Questions and answers on a helical minibinder for an MmcQ/YjbR family protein

The target is an MmcQ/YjbR family DNA-binding protein from an unclassified Blastococcus, and the sequence shown may be one domain of it. The binder is a 63-residue minibinder. Structures and rankings alike are computed estimates of interface quality, and no experiment stands behind them.

Target sequence: MLTWDDVATACLALPGTTEAVSSRGRRRWLVRGKTFVRDRPLHLTDLAELGDAAPTGPILVAYLPDEGARRAMVAAEPEVYFTTAHFDGQPIVQARLEALDARSLTELIAEAWASRAPRGLLGEHPIEEA
Starting binder sequence: MIRLSNSEFFIVKILERLAEKNTEKAVALYEVYVRESKLSEEVKRVLKEILEAILERERERRR

The two are predicted to dock like this:
Amino acid sequence: MLTWDDVATACLALPGTTEAVSSRGRRRWLVRGKTFVRDRPLHLTDLAELGDAAPTGPILVAYLPDEGARRAMVAAEPEVYFTTAHFDGQPIVQARLEALDARSLTELIAEAWASRAPRGLLGEHPIEEA
Amino acid sequence: MIRLSNSEFFIVKILERLAEKNTEKAVALYEVYVRESKLSEEVKRVLKEILEAILERERERRR
Repeated sequence: MLTWDDVATACLALPGTTEAVSSRGRRRWLVRGKTFVRDRPLHLTDLAELGDAAPTGPILVAYLPDEGARRAMVAAEPEVYFTTAHFDGQPIVQARLEALDARSLTELIAEAWASRAPRGLLGEHPIEEA
Repeated sequence: MIRLSNSEFFIVKILERLAEKNTEKAVALYEVYVRESKLSEEVKRVLKEILEAILERERERRR
């Protein structure tokens, strides 16, 4: 089972990354001041929207490069990825942490970092295979 | 020589992972991505060739 410490380790391995913690203890990771991944529990409006289908475990939010990628991920792996109306118009996917594995977490985190990193940093540290 | 964008490269990594476990999911990922993204015809052709190569590799592995 992946934990938020596993998420933190993967995020902080990327250049320019820091961690912030909210007053309620919710962790998020930033690249040069921009959030790219965060612990984001479902809000009341999300729960009302999802109804009985609402996941009960920890929810990871990650930025993506575009809506096409988000829609493809949700369509192919709905047991892992989903979205709610709260994020309409934002290139963001929600993921069930319990359904992610190390490989899919690495894929998601690297892409989220690349979509938020400033161009200078991305040019110095491309996310391509190492 | 076509260079894939970060988004397209990300999709290729997911295609590889999905094809190892469930080729129907890999095909679904490709079809939705191509349909929902504004891709040039050249990029669509390259992604289709990549998908076909991945699926062939998976068929060979299962023999």

How does the starting design sit? Its first two helices lie on the target. On helix 1, the binder's F10 packs on the target's L64, M73, E107 and E111, while I11 reaches A69 and I14 reaches M73. Charged residues surround this greasy strip: the binder's R17 pairs with the target's E77 and E107, E20 with R103, and K21 with D101. S7 hydrogen-bonds to the target's D66. On helix 2, the binder's L29, V32 and Y33 cover a target helix around G68, A69, A72 and A76, with K25 paired to E79 and E36 to R71. This design is the first current lead.

What does N6->D do, near the start of binder helix 1? The variant ranks about level with the current lead, which stays in place. The binder's N6 only grazes the target's E111, A114 and L122, and D6 keeps just the light touch on E111. Probably little changes because N6 contributes little, though an acid facing an acid has no obvious appeal.

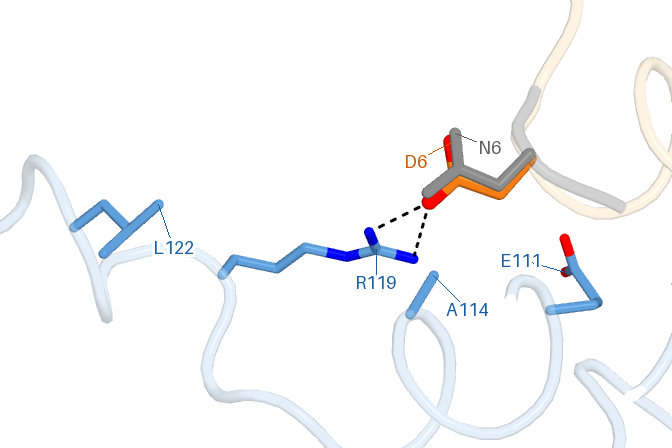
Close-up of N6->D near the target's E111, A114 and L122, with the old side chain gray, the new one orange and the target's residues blue. These views use one predicted model apiece and draw its polar contacts as dashes; only those that persist from model to model count as bonds in the text.

What follows from F10->L/E20->V/V32->Q, two edits on helix 1 and one on helix 2? This variant ranks far worse than the current lead and is dropped. F10 had packed on the target's L64, M73, E107 and E111, E20 had paired with R103, and V32 had packed on R71, A72 and A75. None of the new side chains settles into a reliable modelled position. Uncharged V20 cannot pair with R103, which may contribute, but the three edits cannot be separated.

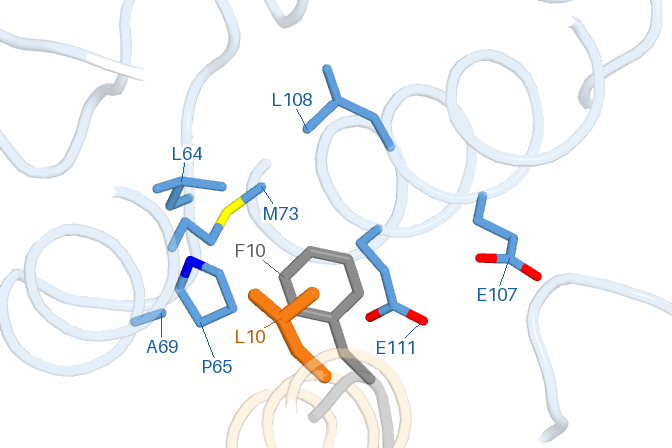
Close-up of F10->L beside the target's L64, M73, E107 and E111.

How does F9->L/F10->Y/E16->P fare, all on helix 1? It is predicted to bind far more weakly, so the current lead stays. Before the edits, F9 grazes the target's E128 and E129, F10 packs in its greasy spot by L64 and M73, and E16 lightly touches R103. Afterwards no dependable placement remains. Proline fits poorly inside a helix, a plausible cause, though the group leaves the blame unassigned.

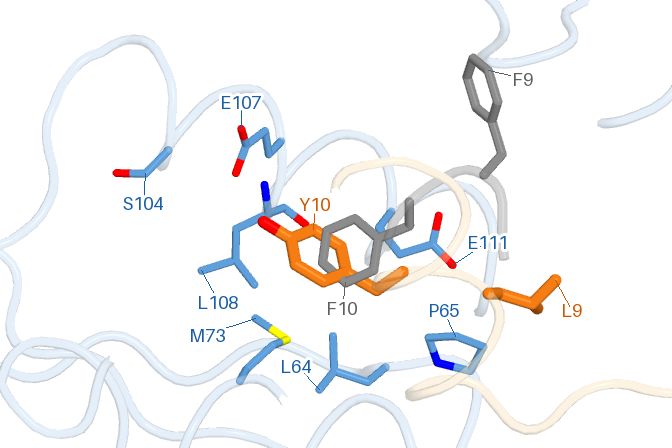
Close-up of F10->Y and F9->L, laid onto the earlier design's pose, near the target's L64, M73, E107 and E111.

Can helix 2 take L29->Y/Y33->F/E36->Q? Together these edits are predicted to diminish binding by a large margin, and they are not kept. In the current lead, the binder's L29 packs on the target's A72, M73 and A76, Y33 on G68, A69 and A72, and E36 pairs with R71. The variant's contacts cannot be read with confidence. Q36 has no charge to offer R71, and Y29 is bulkier than leucine; either may matter.

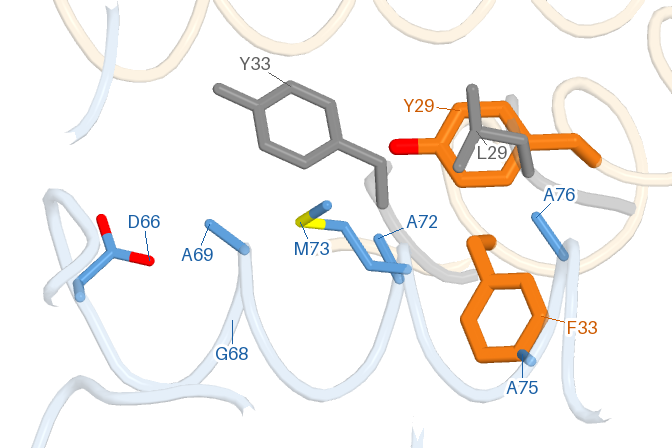
Close-up of L29->Y and Y33->F near the target's G68, A69, A72, M73 and A76.

What about S7->V/V32->I/E36->K, spread over both helices? The variant scores far below the current lead, which is unchanged. The binder's S7 had hydrogen-bonded to the target's D66 and packed on P65, V32 had packed on R71, A72 and A75, and E36 had paired with R71. The new positions are uncertain. K36 would put a positive charge where a negative one met R71, a likely handicap, but the edits were not tested apart.

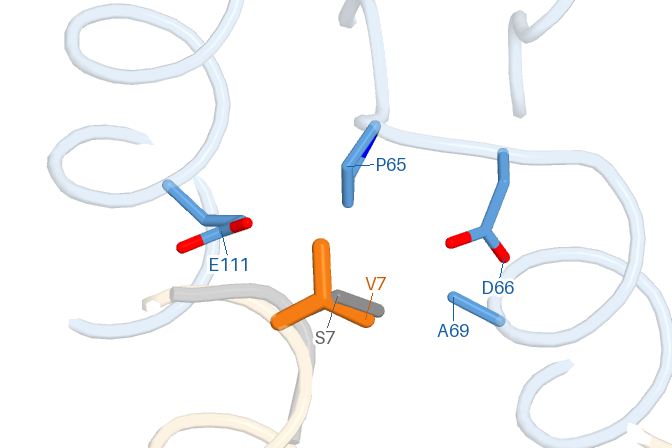
Close-up of S7->V, laid onto the earlier design's pose, near the target's P65 and D66.

What does K21->V do on its own, toward the end of helix 1? It ranks far worse, and K21 stays. In the current lead this lysine forms a salt bridge with D101, in a target loop. Valine carries no charge, so the target's acid probably loses its partner, and the model no longer places the residue reliably.

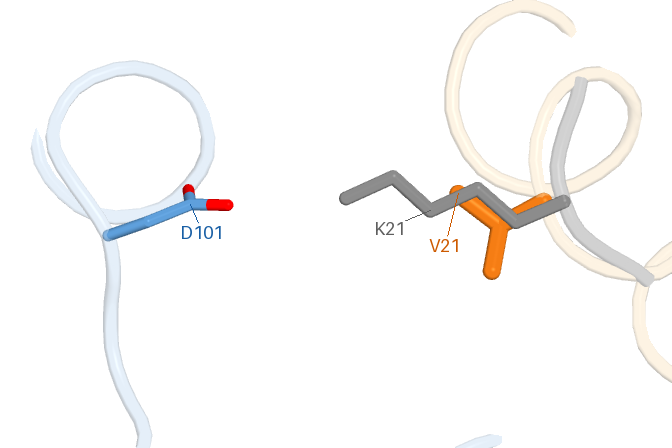
Close-up of K21->V, laid onto the earlier design's pose, near the target's D101.

And S37->R, in the loop after helix 2? This single edit is predicted to weaken binding greatly, so the lead keeps S37. Serine only brushes the target's D66, G68 and A69, whereas R37 packs on D66 and forms a salt bridge with it. Yet other binder contacts vanish: I11 on A69, K25 to the backbone of A76, and Y33 on G68. The much larger side chain may disturb its neighbours, costing more than the new charge pair returns.

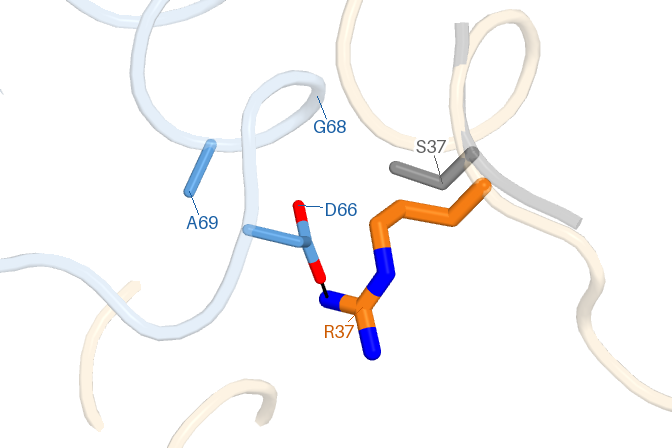
Close-up of S37->R near the target's D66, G68 and A69.

How much rests on I11->A, in the middle of helix 1? The variant ranks far below the current lead and is set aside. Isoleucine packs on the target's A69; alanine has no trustworthy placement there. Alanine is much smaller, so it probably leaves this nonpolar contact poorly filled.

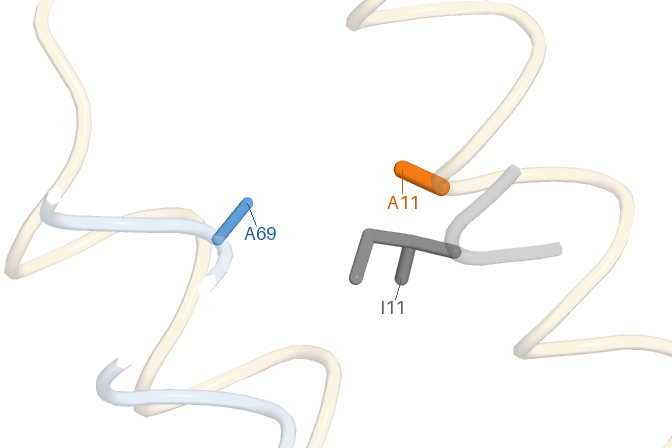
Close-up of I11->A near the target's A69.

What if helix 2 carries Y33->R? Predicted binding is far weaker, and the tyrosine remains in the lead. Y33 lays an aromatic ring over the target's G68, A69 and A72. No reliable contact is modelled for R33, and a charged chain likely suits this small, mostly nonpolar surface less well than a ring.

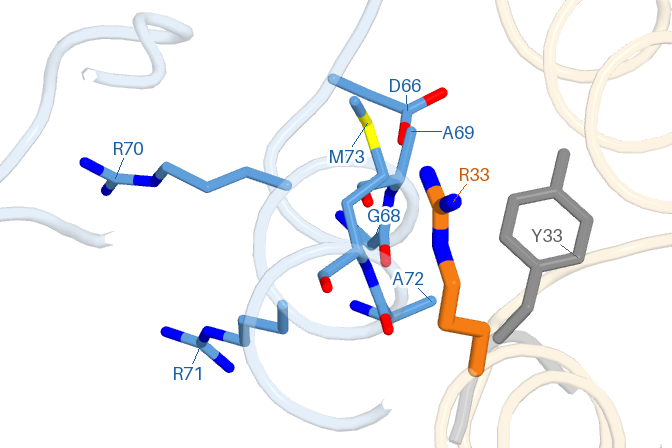
Close-up of Y33->R, laid onto the earlier design's pose, near the target's G68, A69, R71 and A72.

How does R17->N/Y33->M/S37->Q compare, touching both helices and the loop? It ranks far worse, leaving the current lead as it was. The binder's R17 pairs with the target's E77 and E107 and packs on R103 and S104, Y33 covers G68, A69 and A72, and S37 makes only light contact. None of the replacements is placed with confidence. N17 lacks the charge for those acids, a possible factor among three.

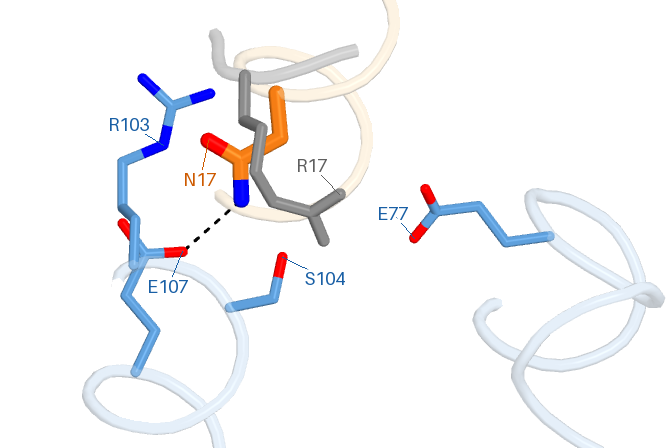
Close-up of R17->N near the target's E77, R103, S104 and E107.

Does helix 1 accept R17->M/L18->F/E20->L? The variant is predicted to bind far more weakly, and none of its edits is retained. Beforehand, R17 pairs with the target's E77 and E107, L18 packs on E77, and E20 pairs with R103. Afterwards the arrangement is unclear. Two charged partners have been replaced by uncharged side chains, which probably hurts, although L18->F may share the blame.

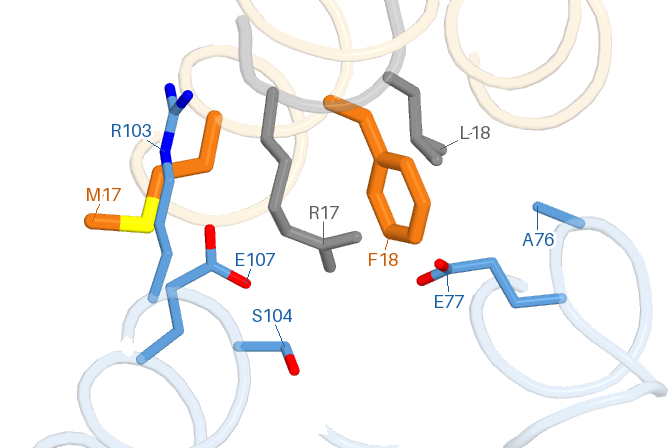
Close-up of R17->M and L18->F, laid onto the earlier design's pose, near the target's E77, R103, S104 and E107.

What does N6->R do at the position where aspartate was tried? It ranks better than the current lead and becomes the new one, so R6 is carried forward. Where N6 merely skims the target's E111, A114 and L122, R6 packs on E111 and A114 and forms a salt bridge with E111. A long, positive side chain next to an acid is the likely reason.

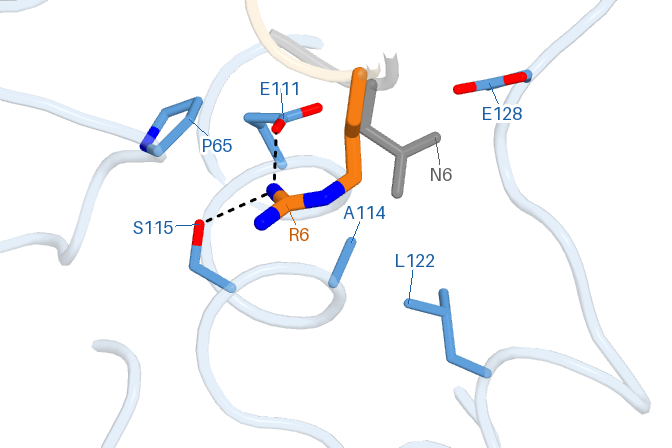
Close-up of N6->R near the target's E111, A114, S115 and L122.

With R6 in place, what does R6->I/L18->D/K25->V bring? It scores far below the current lead, which is kept. The edits remove the R6 salt bridge with the target's E111, the L18 packing on E77, and the K25 salt bridge with E79 along with its hydrogen bond to the backbone of A76. No firm new contacts are seen. D18 would bring a negative charge near E77, a plausible penalty, but not one this group isolates.

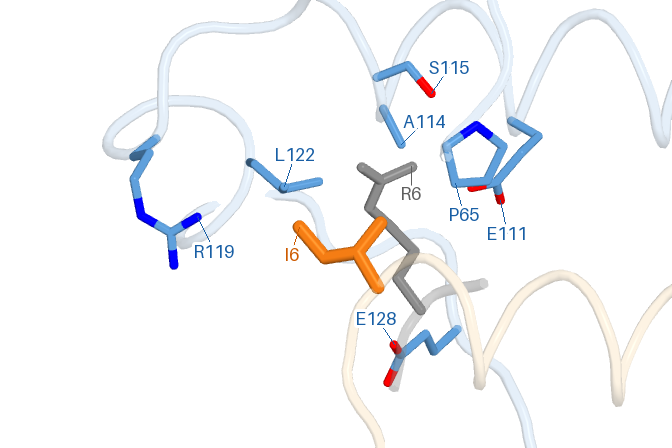
Close-up of R6->I, laid onto the earlier design's pose, near the target's E111, A114 and S115.

What becomes of helix 1 under F10->W/I14->Q/R17->N? The variant ranks about even with the current lead, so nothing is carried forward. W10 still packs on the target's L64, P65, M73, E107 and E111, gaining L108 and losing A69. Q14 stays on M73 and adds a hydrogen bond to E107. N17 gives up salt bridges with E77 and E107 for hydrogen bonds to R103 and E107. On helix 2, K25 loses its bond to the backbone of A76 and V32 its packing on R71. Gains and losses may roughly cancel.

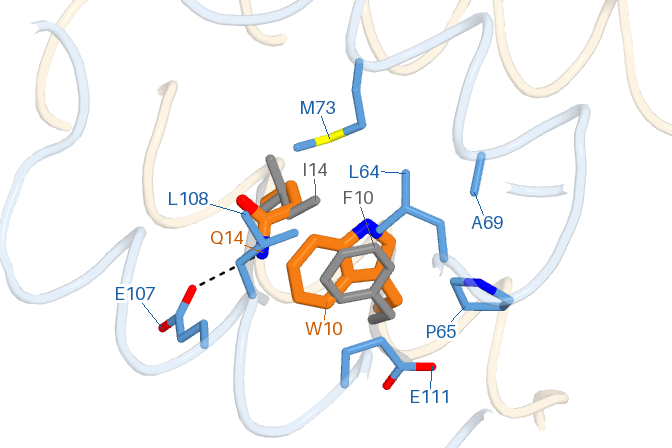
Close-up of F10->W and I14->Q near the target's L64, M73, E107, L108 and E111.

Can a greasy side chain replace the arginine, as in R6->L? Predicted binding drops by a large margin, and R6 stays. L6 still packs on the target's E111 and A114, and touches S115 too; elsewhere, the binder's R3 now packs on E128. What disappears is the salt bridge with E111, so charge probably matters here beyond mere contact. The contacts do not fully explain so large a fall.

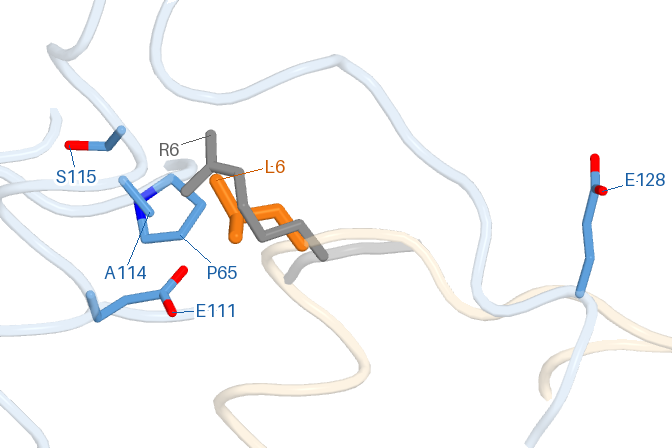
Close-up of R6->L near the target's E111, A114, S115 and E128.

What does helix 1 gain or lose with F9->K/I14->Q/E16->R? The variant ranks better and is the new current lead, with all three edits kept. F9 had packed on the target's E128; K9 packs on E129 and forms a salt bridge with it. Q14 holds its place on M73 and hydrogen-bonds to E107, while R16, like E16, makes only light contact. Nearby, V12 now packs on A130, and K13 packs on E129 and bonds to the backbone of E128, though R17 no longer packs on E107. Positive charge near the target's acidic tail is a likely help, but credit belongs to the group.

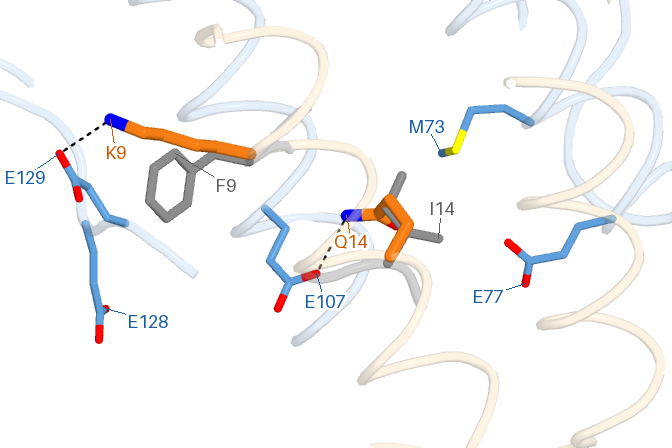
Close-up of I14->Q and F9->K near the target's M73, E107, E128 and E129.

How does K13->R/V32->G/Y33->L measure up to this lead? It ranks far worse, and the lead stands. R13 keeps its bond to the backbone of the target's E128 and its packing on A130, and gains a salt bridge with E111. On helix 2, however, G32 barely meets A72, and L33 holds A72 but not G68 or A69. R6 packing on E111, the S7 bond to D66 and I11 packing on A69 also go. The smaller side chains on helix 2 probably cover the target less well, though no single edit is isolated.

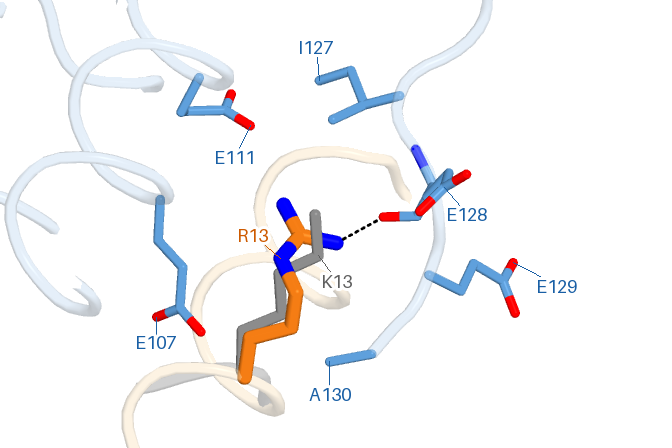
Close-up of K13->R near the target's E111, E128, E129 and A130.

What about I11->A/K21->G/I50->L, the last of these on helix 3? The variant is predicted to bind more weakly, and the lead is unchanged. I11 had packed on the target's A69 and K21 had paired with D101; neither A11 nor G21 holds a steady contact. Position 50 has none before or after. Lost bulk and lost charge are both plausible reasons.

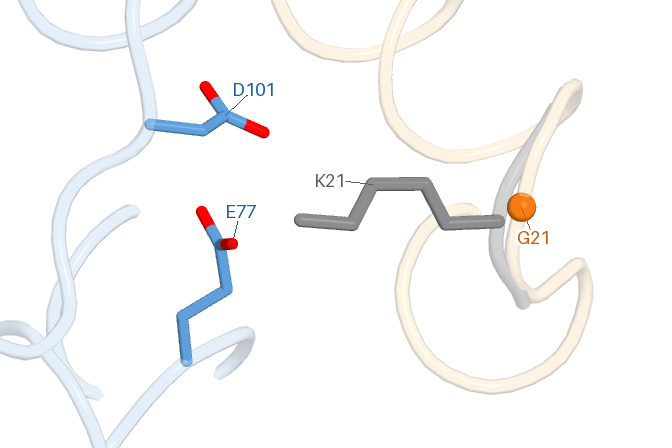
Close-up of K21->G near the target's E77 and D101.

Does the lead tolerate Q14->S/E20->D/Y33->F? It ranks worse with these edits, so they are not kept. D20 preserves the salt bridge with the target's R103, and F33 still packs on G68, A69 and A72. S14, by contrast, only skims M73 and loses the hydrogen bond to E107. The shorter serine is thus the most visible suspect, but the trio does not prove it.

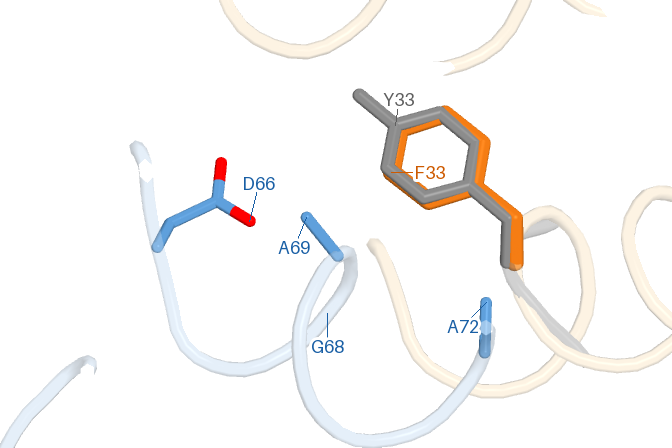
Close-up of Y33->F near the target's D66, G68, A69 and A72.

Which design comes out on top? It is the one carrying N6->R/F9->K/I14->Q/E16->R, and it ranks far better than the start.

Final binder sequence: MIRLSRSEKFIVKQLRRLAEKNTEKAVALYEVYVRESKLSEEVKRVLKEILEAILERERERRR

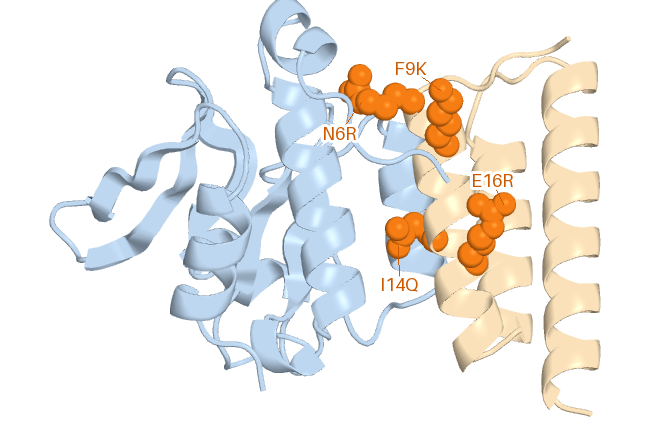
The whole final complex, with the target pale blue, the binder pale orange and the side chains that differ from the start shown as orange spheres.

What, then, does this target want from a binder? The predictions favor a greasy core edged with matched charges. On helix 1, position 11 wants an aliphatic side chain with enough bulk to pack on the target's A69; alanine falls far short when tried alone. Position 10 holds a large aromatic: phenylalanine serves, and tryptophan appears in a variant that breaks even. On helix 2, L29, V32 and Y33 cover the target's small residues from G68 to A76. Arginine at 33 is clearly disfavored by itself, while other replacements at these three positions were tested only in groups, none of which improved the ranking.

Around that core, charge should answer charge. Position 6 favors arginine facing the target's E111, since asparagine and aspartate offer less and leucine does much worse. Position 21 favors lysine facing D101. Lysines at 9 and 13 suit the target's acidic end near E128 and E129, and an acid at 20 suits R103, though that support comes from grouped edits. R17, K25 and E36 also look useful, with less certainty; asparagine at 17 appears once in a variant that holds level. Glutamine at 14 can touch M73 and bond to E107, but its own share of the gain is unknown.

What is best avoided? The predictions speak against trading a paired charge for a greasy side chain, shrinking the core, or judging an edit by its new contact alone. Arginine at 37 gains a salt bridge with the target's D66, yet the design as a whole is predicted to bind far more weakly.